A minibinder series against a LytTR family transcriptional regulator

The starting design was a helical minibinder of 94 residues, set against a LytTR family transcriptional regulator from Lactobacillaceae. All structures and changes in binding were predicted computationally, not measured.

Target sequence: MEVILQVDKNTQKPKIIICTPKRSSYFDDLVNKIRRMLGEEKINVKQGSDYLSFKISDIERIYTENHNVFCEINSCKYKLKERIYEMVDLLPHDTFFQISQSEIVNRKFIDKFKLTSTGLYQVILKNDVVTYASRRCMYKIKKEYLK

Starting binder sequence: GPTLEQLREDALIEVIVEMEDRDDVDSEGGHREMRRRFIAKLRELGLAEGLTLEQLIQVYDSFQDSIFYDAIDNPGSERMQRRRRVYREARRRR

A model of the two together, with the target as the first chain:
């Protein structure tokens, strides 16, 4: 693969173009990796009859409620088509922590952890939302903080 | 040189590195095994002198919980920086 920087003073918006004779999973994955590096990776959600697009990095948490999966963005709730386990696989593991079988939180939005008398960690988000994780779920999260 | 508390916590970080890639690390059995290895390592290194088993369990729990508190509230602290250095060094030796 050849990488070229082209300077054109008439360019209004910089772009990255991958030119390939055929579409492939390799190039699709490469495009998604570049979008993630640039903070451009997005998720589409349906709200009523509307389709909305949000940056994945703006997702605060993802959880199950009444057999549906939701995410919260700017403290607003949106329904996802994916199951929790699918979101775990799709999301960056250094950024999104699974805190229970039914909930994922974005480390960017965690304000504090507080151990409770019941042995659960209270996970307090920056918008004052409170949720809970078991102490056992916290071991994988600990690794990300020790790195 | 390092304090007794620092040496005990270094031992915990080394056990964390020993076990971090195990499939069962998040299970109750994995938690019990990590605690067992920590206590055994303290005893091997002469760092458990004068402590009962209950006190050793309390030390383990305190160190484990403090990682999360400090990661958020004191991320630049000397204690957190030391934990990261010990973690990285232990990983390199594997």
């Amino acid at each position: 693969m050849e990488v070229i920087l082209q300077v054109d003073k008439n360019t209004q918006k910089p772009k990255i173009i991958i030119c390939t004779p055929k579409r492939s999973s390799y190039f699709d994955d490469l495009v998604n990796k570049i979008r993630r590096m640039l903070g451009e990776e997005k998720i589409n959600v349906k709200q009523g009859s509307d389709y909305l697009s949000f940056k994945i990095s703006d997702i605060e948490r993802i959880y199950t409620e009444n057999h549906n999966v939701f995410c919260e963005i700017n403290s607003c709730k949106y329904k996802l088509k994916e199951r929790i386990y699918e979101m775990v696989d799709l999301l960056p593991h250094d950024t999104f922590f699974q805190i229970s079988q039914s909930e994922i939180v974005n480390r960017k939005f965690i304000d504090k952890f507080k151990l409770t008398s019941t042995g659960l960690y209270q996970v307090i988000l920056k918008n004052d939302v409170v949720t809970y994780a078991s102490r056992r779920c916290m071991y994988k999260i600990k690794k990300e903080y020790l790195k | 040189g390092p304090t007794l508390e620092q040496l005990r916590e270094d031992a915990l970080i080394e056990v964390i590195v020993e076990m971090e890639d195990r499939d069962d690390v998040d299970s109750e059995g994995g938690h019990r095994e990590m605690r067992r290895r920590f206590i055994a390592k303290l005893r091997e290194l002469g760092l458990a002198e004068g402590l009962t088993l209950e006190q050793l369990i309390q030390v383990y729990d305190s160190f484990q919980d403090s990682i999360f508190y400090d990661a958020i509230d004191n991320p630049g602290s000397e204690r957190m920086q030391r934990r990261r250095r010990v973690y990285r060094e232990a990983r390199r030796r594997r």

Helix 3 of the binder formed the center of the interface. Its Phe68 lay among the target's Phe113, Tyr121, Met138, Ile141 and Lys142, while its Gln64 hydrogen-bonded to Lys142 and its Ile72 rested against Phe113 and Tyr145. Binder helices 1 and 4 gathered around the target's Leu146, and helix 2 met the target's Tyr139.

Each mutant carried one binder substitution and was compared with the reference, the best design up to that point. Residues numbered 97 or higher belong to the target.

1. Substitution of tyrosine 60 to phenylalanine, in helix 3, was expected to leave affinity about the same. Removing the hydroxyl cost a hydrogen bond to the target's Tyr139, and the remaining ring found no consistent partner, although binder Ile16 gained contact with Lys142. The bond apparently contributed little, and tyrosine was retained.

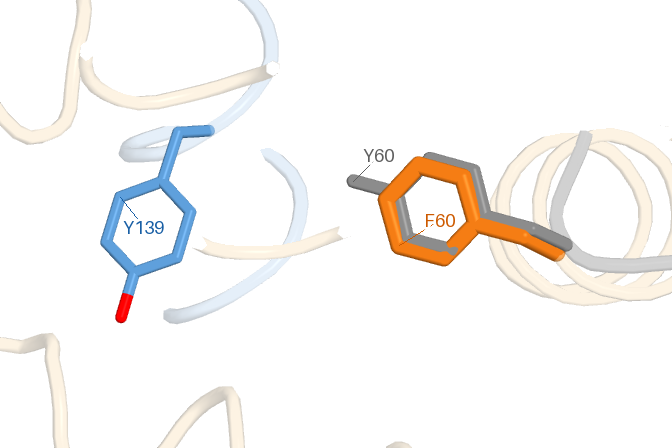
Tyrosine 60 to phenylalanine, with the old side chain in gray, the new one in orange and the target's Tyr139 in blue. In every panel, a dashed line is a polar contact in that particular model; only those that persist from model to model count as bonds in the text.

2. The calculation was indifferent to changing valine 25 to isoleucine in the loop after helix 1. Valine had only grazed the target's Tyr139, whereas the larger isoleucine settled against it. Any benefit may have been offset by the loss of binder Tyr60's hydrogen bond to that residue and binder Asp65's salt bridge to Arg135. The reference did not change.

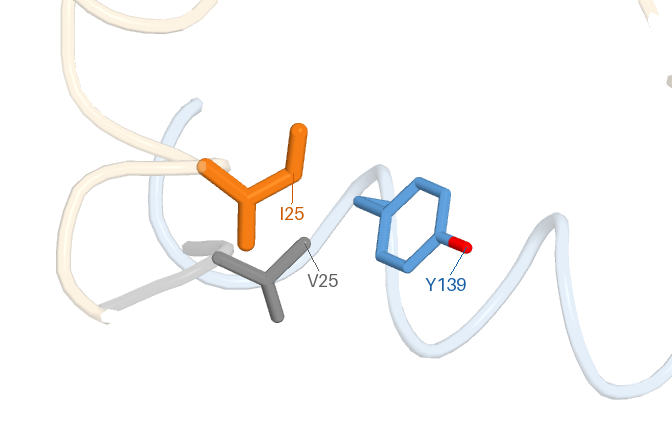
Valine 25 to isoleucine, beside the target's Tyr139.

3. Changing aspartate 61 to proline, within helix 3, was expected to reduce affinity greatly. The aspartate had scarcely reached the target's Arg135, yet the mutant could not be placed reliably on the target and was set aside. Proline lacks the amide hydrogen needed for helical hydrogen bonding, so it probably distorted the main binding helix.

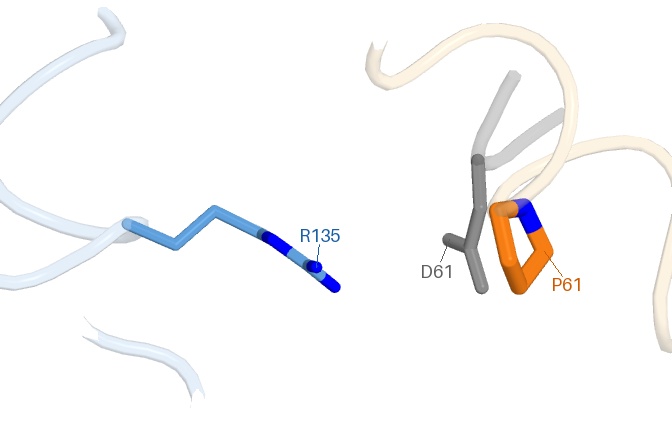
Aspartate 61 to proline, overlaid on the earlier pose near the target's Arg135.

4. The substitution of arginine 84 to leucine, in helix 4, was strongly disfavored by the calculation. Arginine had hydrogen-bonded to the backbone of the target's Tyr145 and lain against Leu146; with leucine, no dependable binding arrangement emerged. A shorter side chain without a hydrogen-bond donor presumably could not secure this end of the target, and arginine stayed.

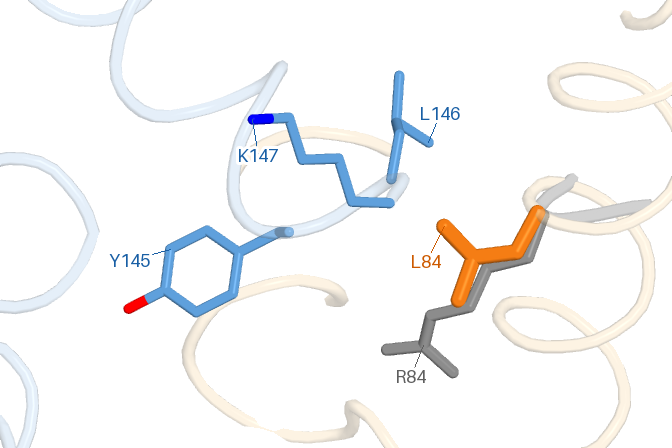
Arginine 84 to leucine, overlaid on the earlier pose with the target's Tyr145, Leu146 and Lys147.

5. A change of aspartate 73 to methionine, at the end of helix 3, was expected to enhance affinity. Aspartate had made no lasting contact, while methionine lightly brushed the target's Arg107, Ile110 and Phe113. The binder also shifted: its Val25 and Asp26 came against Tyr139 as its His31 left that residue, and Asp26 formed a salt bridge with Arg136 while losing its packing against Lys140. An uncharged side chain may have suited this partly nonpolar patch, though the gain could equally have come from the shift. This mutant became the reference.

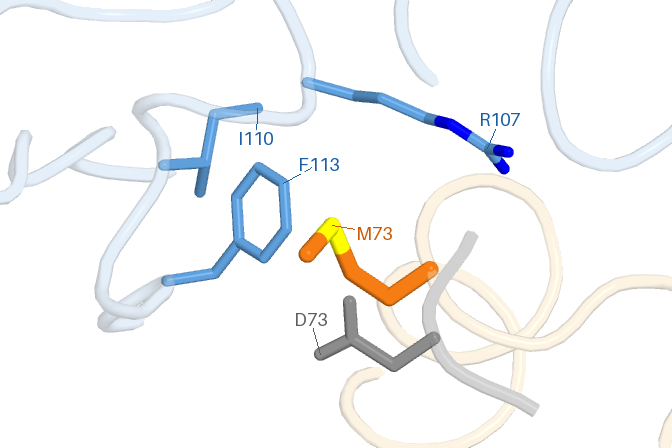
Aspartate 73 to methionine near the target's Arg107, Ile110 and Phe113, with the old binder overlaid on the new pose.

6. Converting glutamate 20 to glutamine, in helix 1, made little difference to the expected affinity. In the reference, Glu20 shared a backbone hydrogen bond with the target's Tyr139, whereas glutamine merely skimmed Lys143. Neither that bond nor the negative charge seemed essential. The substitution was not carried forward.

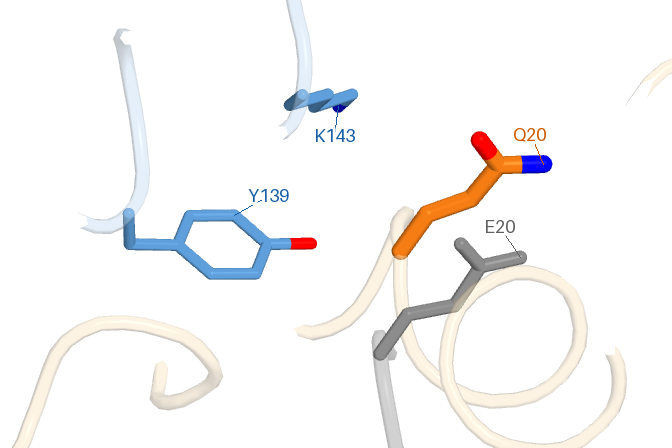
Glutamate 20 to glutamine, with the target's Tyr139 and Lys143.

7. At the same position, glutamate 20 to asparagine was neither favored nor disfavored by the calculation. The shorter amide hydrogen-bonded to the target's Tyr139. Elsewhere, binder Glu28 and His31 reached Thr118, while binder Asp65 lost its hold on Tyr121. These exchanges appeared to balance, again suggesting a position tolerant of different polar residues, and glutamate remained.

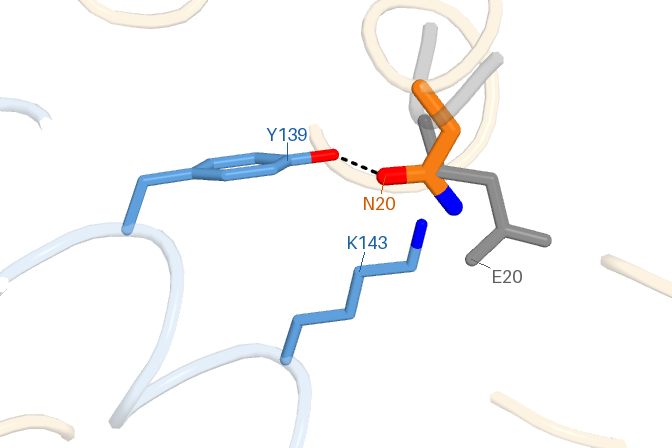
Glutamate 20 to asparagine, with the target's Tyr139 and Lys143.

8. The mutant carrying glutamine 64 to aspartate, in helix 3, was heavily disfavored by the calculation. Glutamine had hydrogen-bonded to the target's Lys142, and the mutant yielded no trustworthy model of the complex. Although an acid might seem a natural partner for lysine, aspartate may have been too short, or its charge too costly to bury in the interface. Glutamine was kept.

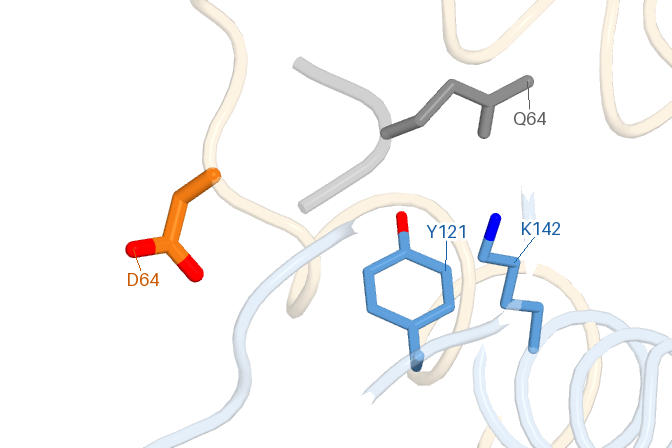
Glutamine 64 to aspartate, overlaid on the earlier pose with the target's Tyr121 and Lys142.

9. Substitution of isoleucine 72 to phenylalanine, late in helix 3, was expected to reduce affinity sharply. Isoleucine had nestled against the target's Phe97, Phe113 and Ile141, with a backbone hydrogen bond to Arg107. Phenylalanine kept those nonpolar neighbors and added Ile110, but lost the bond. The rigid ring probably fitted the site less well despite reaching more of it, and it was not adopted.

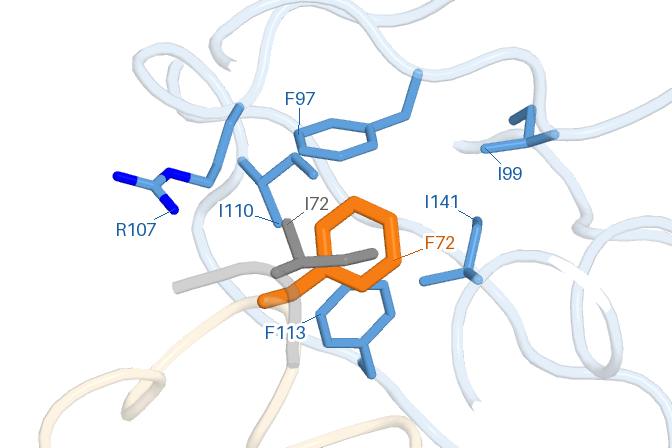
Isoleucine 72 to phenylalanine, among the target's Phe97, Arg107, Ile110, Phe113 and Ile141.

10. Changing the adjacent alanine 71 to isoleucine was neutral in the calculation. The larger side chain kept alanine's contact with the target's Tyr145 and extended to Lys142. Binder Glu28 gained contact with Thr118, and binder His31 with Leu115 and the Ser117 backbone, but Ile16 parted from the target's Leu146 and Asp65 from its Tyr121. There seemed to be room for bulk without a net reward, so alanine stayed.

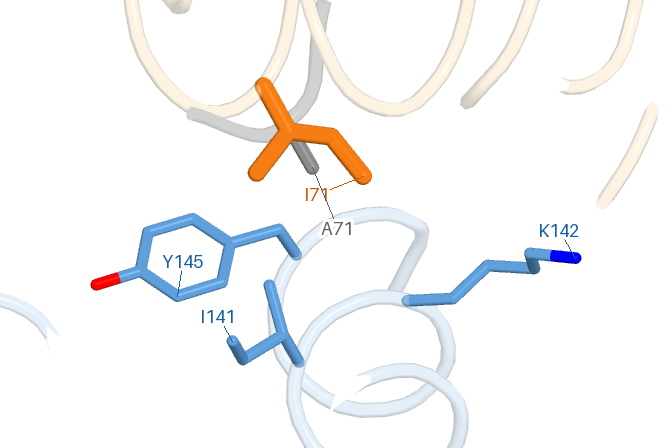
Alanine 71 to isoleucine, beside the target's Ile141, Lys142 and Tyr145.

11. The substitution of phenylalanine 68 to isoleucine, on helix 3, was favored by the calculation. Both side chains touched the target's Phe113, Tyr121, Met138, Ile141 and Lys142. Binder Glu28 and His31 gained contacts along the target's Leu115 to Thr118 segment, while binder Asp65 left Tyr121 and Asp26 left Tyr139. Similar changes had accompanied the neutral mutant 10, so they did not by themselves explain the gain; the smaller side chain may simply have sat more comfortably. Ile68 joined Met73 in the new reference.

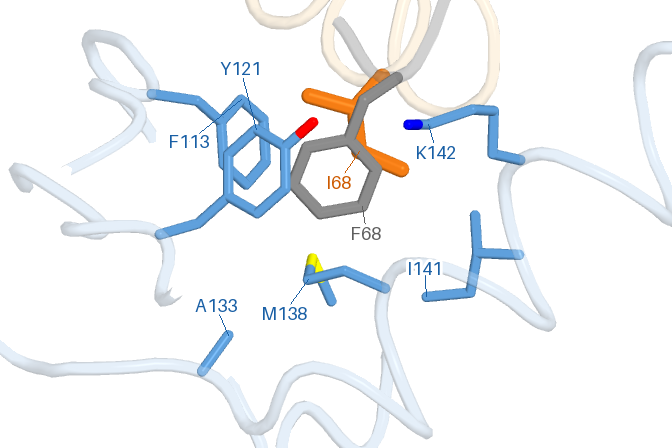
Phenylalanine 68 to isoleucine, among the target's Phe113, Tyr121, Met138, Ile141 and Lys142.

12. Changing isoleucine 67 to methionine, also in helix 3, was expected to reduce affinity. Either residue lay against the target's Lys142, but the surrounding contacts rearranged. Binder His31 and Ile68 met Tyr139, which lost its hydrogen bond with Glu20 and its packing with Val25, and binder Glu28 left Thr118. The branched isoleucine perhaps held this region more firmly than flexible methionine, and it was retained.

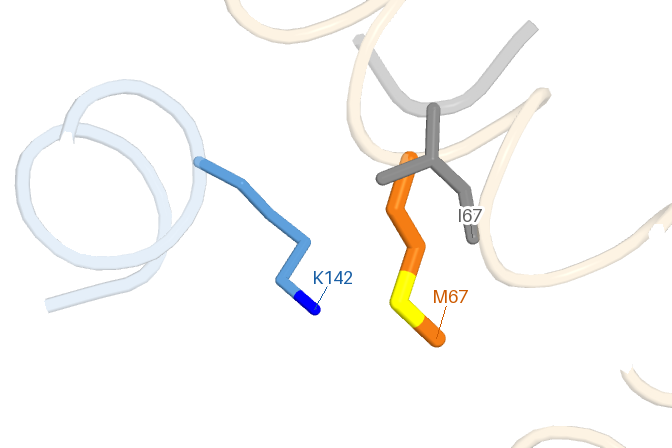
Isoleucine 67 to methionine, next to the target's Lys142.

13. Substitution of isoleucine 72 to glutamate was disfavored by a wide margin in the calculation. Glutamate still touched the target's Phe113, but gave up Phe97 and Ile141 and hydrogen-bonded to Tyr145. The binder shifted, and its Glu28 and His31 lost contact with Thr118 and Leu115, respectively. A carboxylate was probably unwelcome in the hydrophobic patch. Together with mutant 9, this suggested that both shape and nonpolar character mattered here, and Ile72 remained.

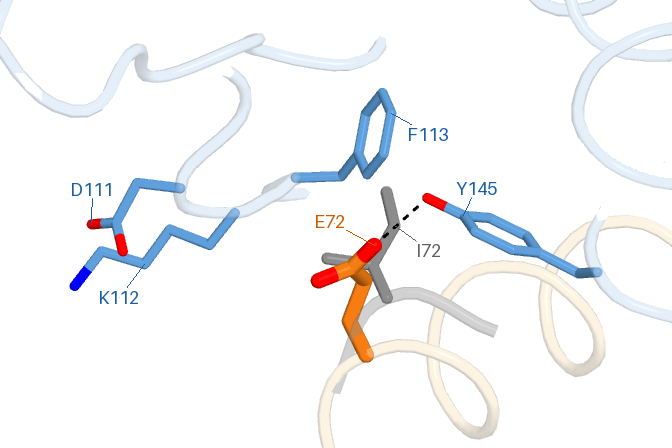
Isoleucine 72 to glutamate near the target's Phe113 and Tyr145, with the old binder overlaid on the new pose.

14. In helix 4, methionine 80 to tryptophan was expected to have little effect on affinity. Methionine had rested on the target's Tyr145 and Leu146, whereas tryptophan engaged only Tyr145, adding a hydrogen bond to its backbone. Binder Arg84 meanwhile moved its own hydrogen bond from that backbone to the backbone of Lys147. The new bond thus seemed to replace an existing one, and the reference stood.

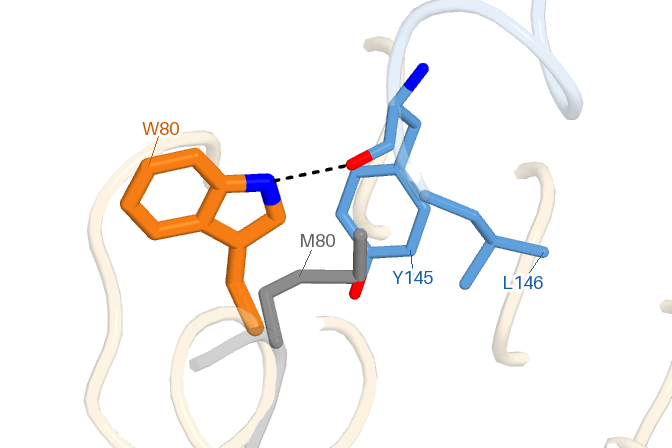
Methionine 80 to tryptophan, with the target's Tyr145 and Leu146.

15. The loop substitution of valine 25 to alanine was disfavored by the calculation. Alanine still touched the target's Tyr139, now joined by binder Asp26, while binder Asp65 lost contact with Phe113. A lone methyl group probably covered less of the tyrosine ring. Since isoleucine had offered no advantage in the starting design, valine appeared to be large enough, and it was kept.

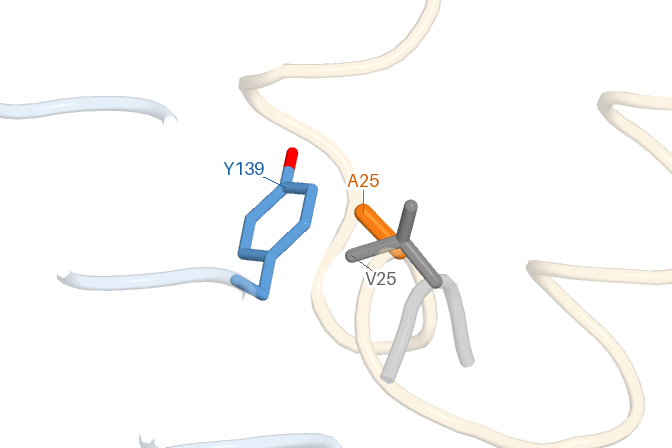
Valine 25 to alanine, beside the target's Tyr139.

16. Changing histidine 31 to leucine, in helix 2, was expected to reduce affinity. Histidine had lain against the target's Leu115, Thr118 and Gly119 and hydrogen-bonded to the backbone of Ser117. Leucine, whose side chain cannot form such a bond, made only glancing contact with Tyr139. Binder Glu28 and Tyr60 also lost their contacts with Thr118 and Leu115, suggesting that histidine helped hold the binder against this segment. It stayed in the reference.

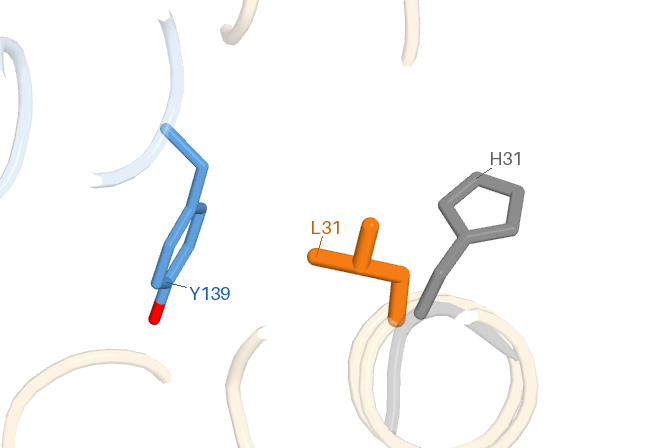
Histidine 31 to leucine near the target's Tyr139, with the old binder overlaid on the new pose.

17. The substitution of aspartate 65 to glutamate, in helix 3, was expected to enhance affinity. Aspartate had touched the target's Phe113 and Lys114 and hydrogen-bonded to the Leu115 backbone. Glutamate preserved these interactions, added packing against Leu115 and formed a salt bridge with Lys114. Binder Asp61 also reached Leu115, and Ile72 came against Arg107. The extra methylene likely let the acid reach the lysine without releasing the target strand. This mutant became the reference.

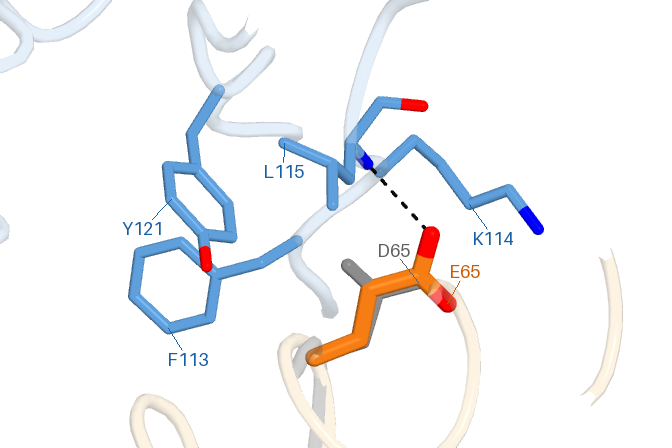
Aspartate 65 to glutamate, with the target's Phe113, Lys114, Leu115 and Tyr121.

18. Changing methionine 73 to glutamine drew no clear preference from the calculation. Methionine had lain against the target's Arg107 and shared a backbone hydrogen bond with it. Glutamine kept the packing and bonded to both the backbone and side chain of Arg107, but binder Ile72 lost its own bond to that residue. Length and the absence of negative charge, more than hydrophobicity, may therefore have explained methionine's advantage over aspartate. Methionine was retained.

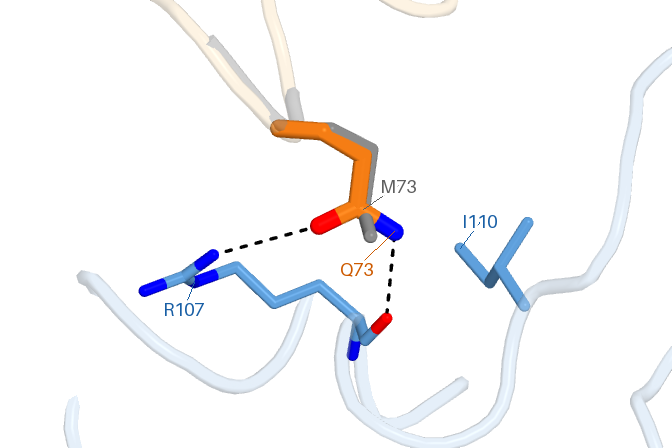
Methionine 73 to glutamine, beside the target's Arg107 and Ile110.

The best design overall was mutant 17, which combined aspartate 73 to methionine, phenylalanine 68 to isoleucine and aspartate 65 to glutamate. The calculation favored it greatly over the starting design, and its interface was predicted with confidence.

Final binder sequence: GPTLEQLREDALIEVIVEMEDRDDVDSEGGHREMRRRFIAKLRELGLAEGLTLEQLIQVYDSFQESIIYDAIMNPGSERMQRRRRVYREARRRR

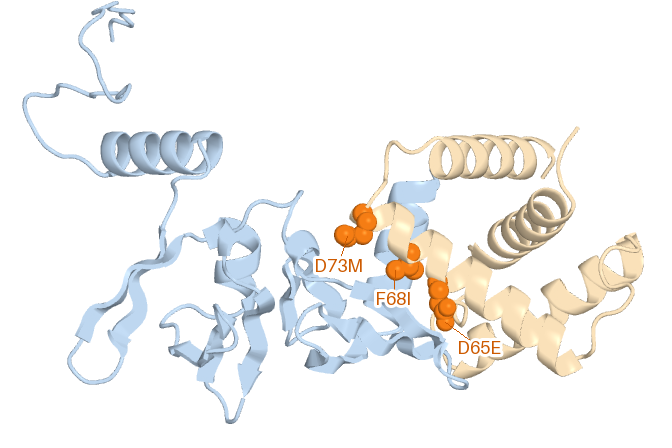
The final complex, with the target in pale blue, the binder in pale orange and the side chains that differ from the start as orange spheres.

For this target, the predictions favored a central binder helix carrying branched aliphatic residues: Ile68 and Ile72 on the hydrophobic surface around the target's Phe113, and Ile67 against Lys142. Around them, they favored side chains with sufficient reach, namely Gln64 for a hydrogen bond to Lys142, Glu65 for Lys114 and the Leu115 backbone, and an uncharged methionine or glutamine at position 73 beside Arg107. At the edges, the preferred binder residues were His31 against the target's Ser117 loop, Arg84 at the Tyr145 backbone, and at least the bulk of valine at position 25 against Tyr139. Binder positions 20, 60, 71 and 80 tolerated the substitutions tried, without predicted gain. The changes most clearly to be avoided, according to the predictions, were proline at 61, aspartate at 64, phenylalanine or glutamate at 72 and leucine at 84, followed by alanine at 25, leucine at 31 and methionine at 67.